Researcher: The surface this antibody Fv covers spans helices, loops and strands of a Chloroflexota protein, the Coenzyme Q-binding protein COQ10 START domain-containing protein.

Target: MKTVEVTVDIKAPLDVVLREISEYTHPPILHKSVIKSVQVLEDKDNVSIALWRLKVLGFTRTAKQKQTVMPPDKMTNETIGGFARGTLESTFLYETDGGTKIVDRIEIRVPRWGKLLEIPVAWYTKRLTMGILLDHKRDLESRYS

Starting design: VH: EVQLVESGGGLVQPGGSLRLSCAASGFTFSDVYMHWVRQAPGKGLEWVGLILMSGALTIYDPKFQDRATISADNSKNTAYLQMNSLRAEDTAVYYCARIDGYDLAYWGQGTLVTVSS VL: DIQMTQSPSSLSASVGDRVTITCRASRDVLSGPNWYQQKPGKAPKVLIYYTNRLHEGVPSRFSGSGSGTDYTLTISSLQPEDFATYYCLQVHRSRRTFGQGTKVEIK

Co-folded model of the target and the binder:
Amino acid sequence: MKTVEVTVDIKAPLDVVLREISEYTHPPILHKSVIKSVQVLEDKDNVSIALWRLKVLGFTRTAKQKQTVMPPDKMTNETIGGFARGTLESTFLYETDGGTKIVDRIEIRVPRWGKLLEIPVAWYTKRLTMGILLDHKRDLESRYS
Amino acid sequence: EVQLVESGGGLVQPGGSLRLSCAASGFTFSDVYMHWVRQAPGKGLEWVGLILMSGALTIYDPKFQDRATISADNSKNTAYLQMNSLRAEDTAVYYCARIDGYDLAYWGQGTLVTVSS
Amino acid sequence: DIQMTQSPSSLSASVGDRVTITCRASRDVLSGPNWYQQKPGKAPKVLIYYTNRLHEGVPSRFSGSGSGTDYTLTISSLQPEDFATYYCLQVHRSRRTFGQGTKVEIK
Repeated sequence: MKTVEVTVDIKAPLDVVLREISEYTHPPILHKSVIKSVQVLEDKDNVSIALWRLKVLGFTRTAKQKQTVMPPDKMTNETIGGFARGTLESTFLYETDGGTKIVDRIEIRVPRWGKLLEIPVAWYTKRLTMGILLDHKRDLESRYS
Repeated sequence: EVQLVESGGGLVQPGGSLRLSCAASGFTFSDVYMHWVRQAPGKGLEWVGLILMSGALTIYDPKFQDRATISADNSKNTAYLQMNSLRAEDTAVYYCARIDGYDLAYWGQGTLVTVSS
Repeated sequence: DIQMTQSPSSLSASVGDRVTITCRASRDVLSGPNWYQQKPGKAPKVLIYYTNRLHEGVPSRFSGSGSGTDYTLTISSLQPEDFATYYCLQVHRSRRTFGQGTKVEIK
């Protein structure tokens, strides 16, 4: 198991940031290069299950994710089926003088036979996650800074 | 100027079906959410669901999920609400609405659906 | 599911009065509600988004506040054009939940 961590500062209030990153209406617009479609299977009591169709290196991959939102300042996304099953993303929000700091920590599971790929997968995951968070940063700062 | 016009309302018998249209005019992009909201006479607002006009996301209030279908035709800038198994309590004015950076900022005029014997 | 309970369901007030409308969520929410005004025979109009942010063109006599489960819309000095029904809207994740509405009548 390999852990990567990404940090981004956003000039927007913490509650607004959590609202944007934890709901399904912003990602399909902001992340069109990665997200083909989303199907929400369940959404109850700050826990949701969704089926994501993702564009990965020119291929469509399907991942089933369980998202848990823990107000005021935390959420998790666990891949429970399909592509990248076993991946756990933990997102932490902190208030700052100018807005909100996001610390996004991703625990990557690589099968034993694929251990040589652990470093390239970690690099790709970190790069992808930073791109996703920067998309949110640009969107929120165009409306709140 | 962006305008929303609902159509397809009218009188329907119980157990029947209806297909409502929400036509957008002006400049429109496929990255726009269209919502359906209804209001029974003398009652409050009730959210039915949403669609991203590209088709990448559709969400329903669970109350309607088994008999409502929201769809879109981007080439016509039109969203649709199909409702089946209509009942008297489905009598309402049906609105479509769009986000303008702030949720549900643009609303159409509504179309009345009356379900009666 | 989050349920939104508005109170009061109706009220009567005089021009110049301070009016407060409350919207309570069934549990803690990520951010506060939007507020809408609806006059008879018309579609709703947005007043406030994200608890306390006034929509463009909305008079400054309208304000919002609250946290956790309890949120309020305040009209600091009621005007004749403020006679309407008011709704809170909670956006929780991708779902929307309206309060049942508060009818404001002028005495």

Modeller: Numbering is sequential along each chain. Binder residues carry VH or VL; bare names are the target's. All structures and binding outcomes here are computed, not measured.

Researcher: What happens with VH Y33→S and VL R27→N?

Modeller: Predicted binding is greatly reduced. VH Y33 in CDR-H1 touches I29 and hydrogen-bonds to the T25 backbone, while VL R27 in CDR-L1 salt-bridges D45. The variant cannot be placed reliably, so its contacts are unknown.

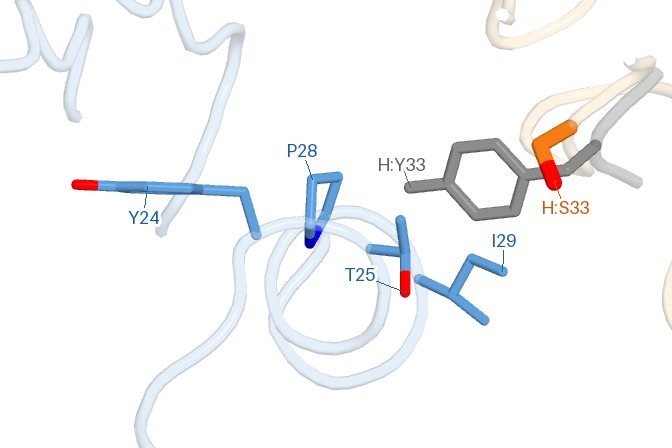
VH Y33→S overlaid on the earlier pose near T25 and I29, with old side chains gray, new ones orange and the target blue. In every panel, a dashed line is a polar contact in that particular model; the text goes by what most predictions agree on, which may be fewer bonds.

Researcher: And VL R53→L, V91→Y and S94→L?

Modeller: They sharply reduce predicted binding. VL L53 still meets Y144, and VL Y91 still meets R19. In CDR-L3, VL L94 reaches V40 and D43 while VH I59 loses V40, possibly through crowding.

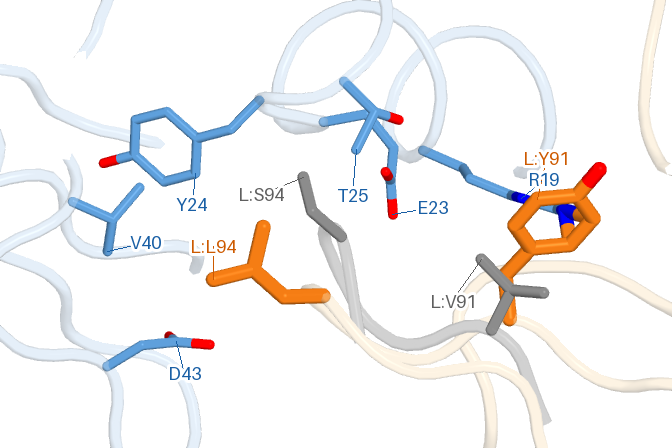
VL S94→L and V91→Y with R19, Y24, V40 and D43.

Researcher: What about VH L57→I with VL R27→M and S31→K?

Modeller: Predicted binding is much reduced. VH I57 in CDR-H2 loses T25, and uncharged VL M27 cannot salt-bridge D45. VL K31 in CDR-L1 trades serine's hydrogen bond to R19 for contact with D15 and V16. Any could contribute.

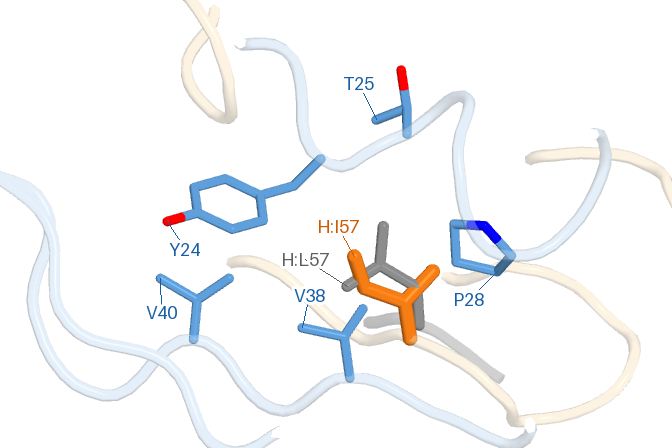
VH L57→I with Y24, T25, P28 and V38.

Researcher: How do VH G101→R, VL T51→A and VL V91→R fare?

Modeller: Predicted binding is improved, and all three carry forward. In CDR-H3, glycine only grazes R143, whereas VH R101 reaches H26 and salt-bridges D139. That may outweigh the like charge of nearby R143, though no variant isolates it. VL R91 gives up packing against R19, and VL position 51 has no lasting contact either way.

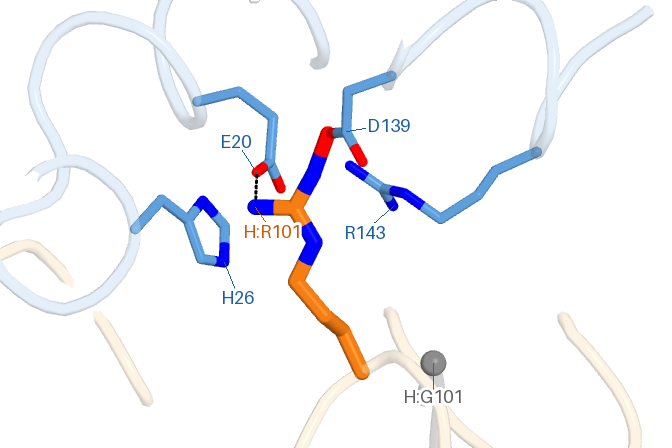
VH G101→R with H26, D139 and R143.

Researcher: And VH I99→D with Y102→S?

Modeller: These CDR-H3 substitutions improve predicted binding and are kept. Neither new residue holds a steady contact, and the tyrosine only brushes D139 and R143, so the contacts do not explain the gain.

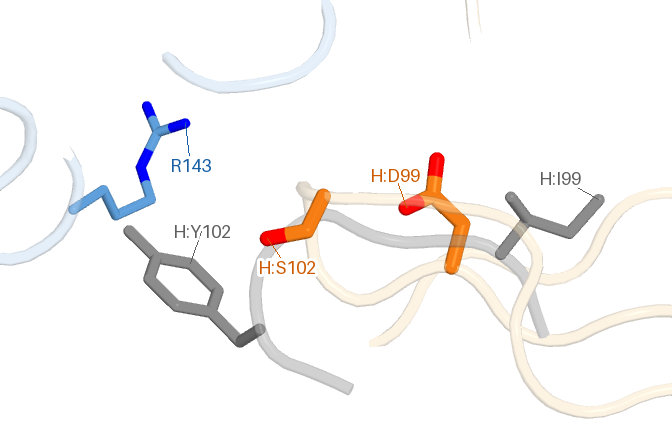
VH Y102→S and I99→D near R143, with the old binder overlaid on the new pose.

Researcher: What comes of VH L57→I with VL G32→M and R95→H?

Modeller: Predicted binding is strongly reduced against the best design so far. VH I57 swaps T25 for Y24, and VL H95 loses arginine's hydrogen bond to the D43 backbone. VL M32 reaches D15 and V16, perhaps displacing VL S31, which loses its hydrogen bond to D15.

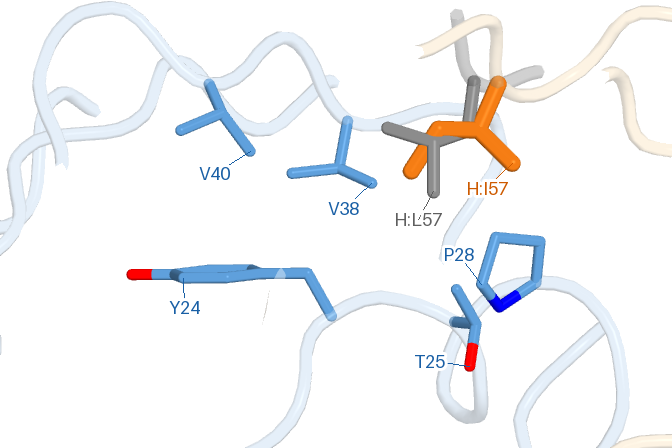
VH L57→I with Y24, T25 and V38.

Researcher: How about VH A105→D with VL R53→K and H92→L?

Modeller: Predicted binding is improved, making this the best design so far. In CDR-L2, VL K53 hydrogen-bonds to the backbone of Y144, where arginine uses that of R143. VL L92 replaces histidine's glancing contacts with packing against R19, whose long carbon stretch may suit leucine. VH position 105 has no steady contact. The credit cannot be divided.

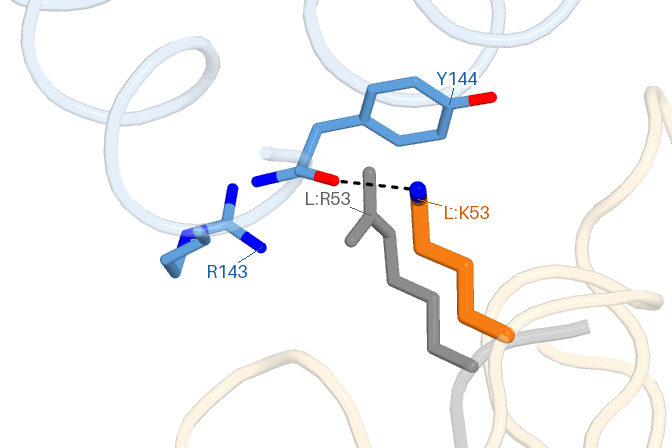
VL R53→K with R143 and Y144.

Researcher: What of VL S31→V, R91→D and R96→Q?

Modeller: Together they greatly reduce predicted binding. VL D91 turns a like-charge encounter with R19 into a salt bridge, but VL V31 cannot keep serine's hydrogen bond to D15, and VL Q96 loses the salt bridge to E23. Those losses may outweigh the gain.

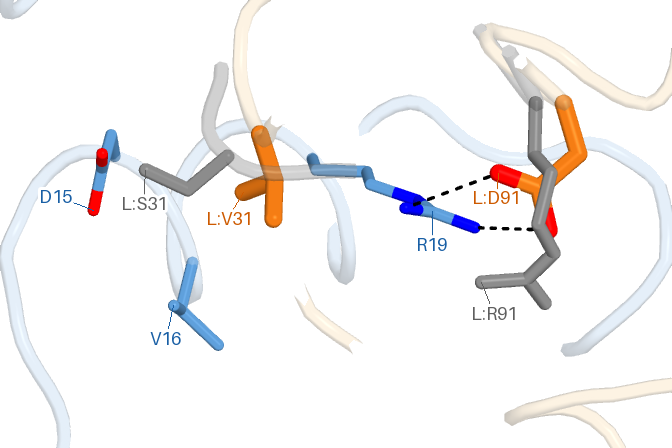
VL S31→V and R91→D with D15, V16 and R19.

Researcher: And VH Y33→V with L50→V?

Modeller: Predicted binding is essentially unchanged, so neither is kept. VH V33 loses tyrosine's hydrogen bond and only skims T25 and I29, while VH position 50 stays marginal. A new hydrogen bond from VH D99 to H26 may compensate.

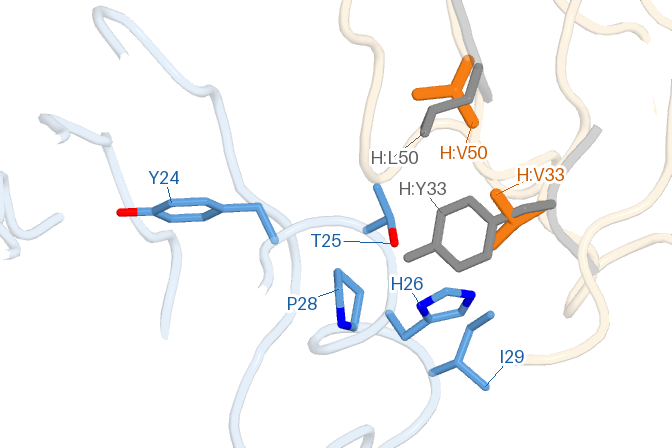
VH Y33→V and L50→V with T25, H26 and I29.

Researcher: What follows from VH R101→N, VH S102→D and VL V29→D?

Modeller: Predicted binding is reduced. VH N101 loses arginine's hold on H26, I29, D139 and R143, a plausible cause. VH D102 hydrogen-bonds to H26 in place of R143, and VL D29 loses valine's faint contact with R19.

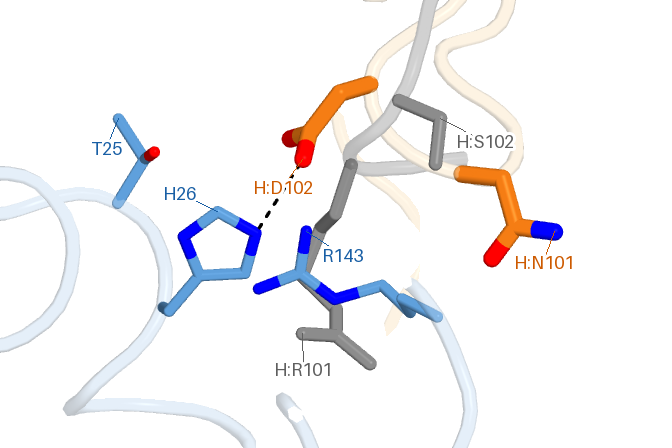
VH R101→N and S102→D near H26 and R143, with the old binder overlaid on the new pose.

Researcher: And VL R27→Y with Y50→W?

Modeller: They leave predicted binding about the same and are not adopted. VL Y27 gives up the D45 salt bridge. In CDR-L2, VL W50 loses hydrogen bonds to E20 and R143, but its larger ring extends the packing to V16 and R143, perhaps a fair exchange.

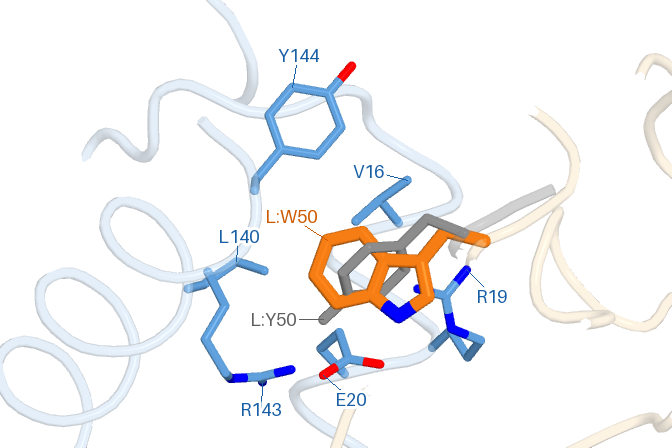
VL Y50→W with V16, R19, E20, R143 and Y144.

Researcher: How about VH L52→K, VH S102→T and VL S31→V?

Modeller: Predicted binding is heavily reduced. VH K52 retains the I29 contact but brings charge to a hydrophobic partner. VH T102 loses the hydrogen bond to R143, and VL V31 rests against R19 without serine's bond to D15.

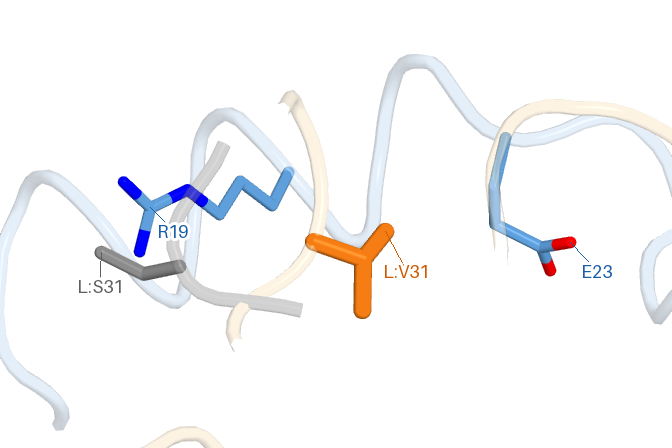
VL S31→V near R19 and E23, with the old binder overlaid on the new pose.

Researcher: What do VH D31→R, VH R101→E and VL Y50→H do?

Modeller: They reduce predicted binding. Both charge reversals remove salt bridges: VH R31 loses K32, and VH E101 faces the like charge of D139, probably unfavorably. VL H50 hydrogen-bonds to Y144 in place of E20 and R143.

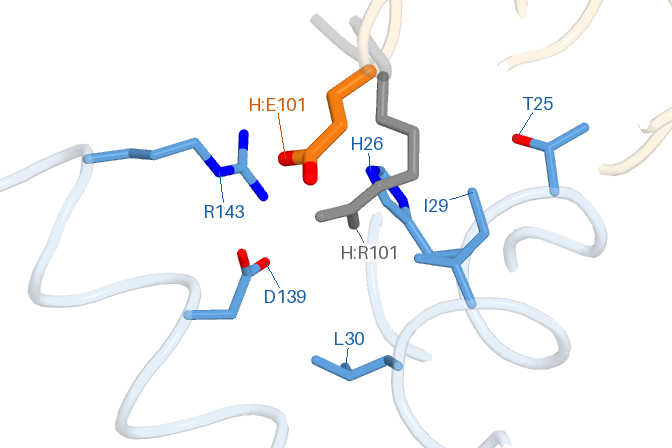
VH R101→E with H26, I29, D139 and R143.

Researcher: And VH Y33→S with VL Y50→W?

Modeller: Predicted binding is about level, and the best design so far stays. VH S33 loses T25 and I29, while VL W50 again trades hydrogen bonds for broader packing. VH Y33 seems dispensable in this background.

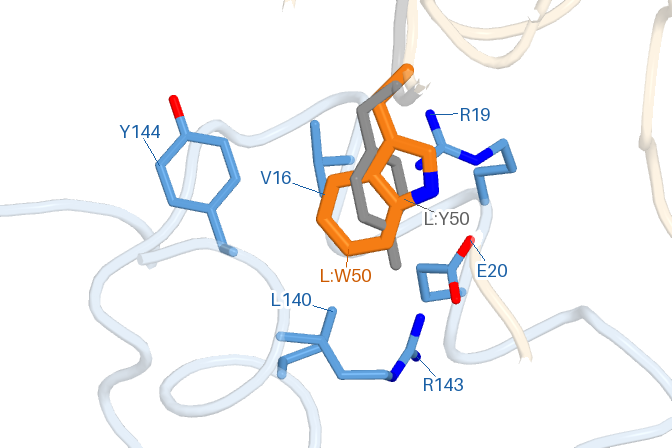
VL Y50→W with V16, R19, E20, R143 and Y144.

Researcher: What about VH A56→M and VL Y50→N?

Modeller: Predicted binding is effectively unchanged, and neither carries forward. VH M56 in CDR-H2 shifts from S37 to P28, I35 and K36, keeping its backbone hydrogen bond with V38, which needs no particular side chain. VL N50 loses E20 and R143 but hydrogen-bonds to R19 and still touches Y144.

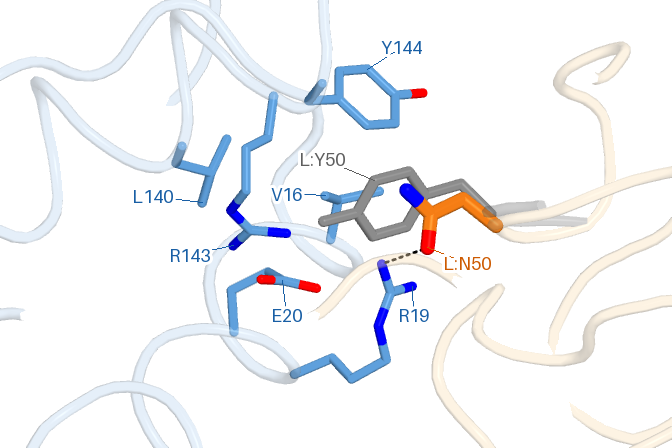
VL Y50→N with R19, E20, R143 and Y144.

Researcher: And VH D100→Y with VL S31→L?

Modeller: Predicted binding is greatly reduced. VH Y100 loses aspartate's light touch on R143, and neighboring VH R101 loses H26. VL L31 lies against R19, with no hydroxyl to offer D15.

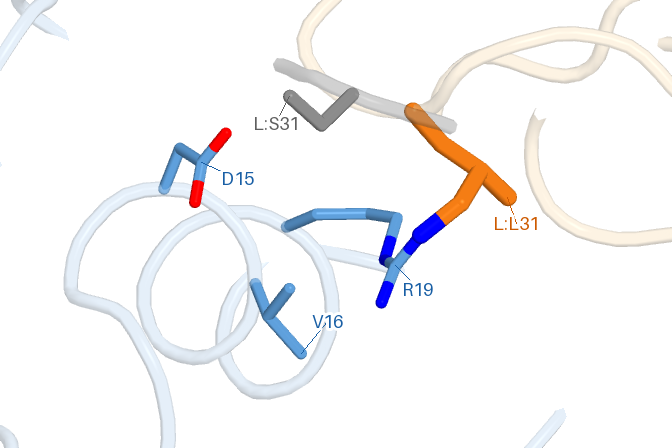
VL S31→L with D15, V16 and R19.

Researcher: Which design is best overall?

Modeller: The one combining VH I99→D, G101→R, Y102→S and A105→D with VL T51→A, R53→K, V91→R and H92→L. Its predicted binding is greatly improved over the start, with a confidently modelled interface.

Final design: VH: EVQLVESGGGLVQPGGSLRLSCAASGFTFSDVYMHWVRQAPGKGLEWVGLILMSGALTIYDPKFQDRATISADNSKNTAYLQMNSLRAEDTAVYYCARDDRSDLDYWGQGTLVTVSS VL: DIQMTQSPSSLSASVGDRVTITCRASRDVLSGPNWYQQKPGKAPKVLIYYANKLHEGVPSRFSGSGSGTDYTLTISSLQPEDFATYYCLQRLRSRRTFGQGTKVEIK

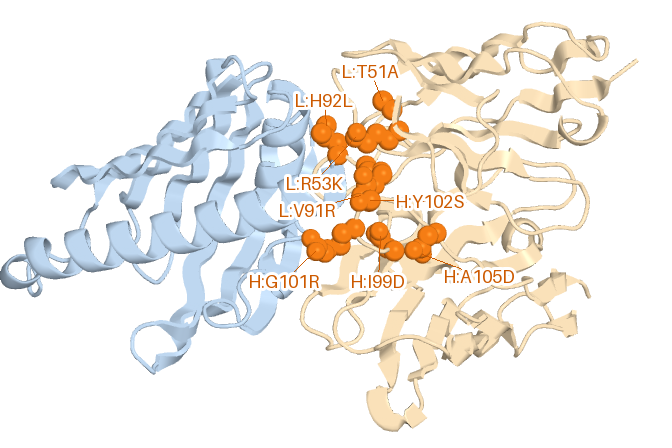
The whole final complex, with the target pale blue, the binder pale orange and side chains differing from the start as orange spheres.

Researcher: What does this target want from a binder?

Modeller: The predictions favor long, positive side chains facing its acidic residues: VH R101 at D139, VL R93 at D43 and VL R96 at E23, with VH D31 opposite K32. They favor small hydroxyl side chains at VL S31 for D15 and VH S102 for R143. Leucines supply the packing: VH L52 on I29, VH L57 between Y24, P28 and V38, VL L30 against L18 and P71, and VL L92 along R19. VL K53 holds Y144.

VH positions 33 and 56 and VL positions 27 and 50 can tolerate change, at least in some combinations. Since every variant carries several substitutions, individual roles remain inferences. With that caveat, the predictions argue against isoleucine at VH 57, asparagine or glutamate at VH 101 and, most consistently, a larger side chain in place of VL S31.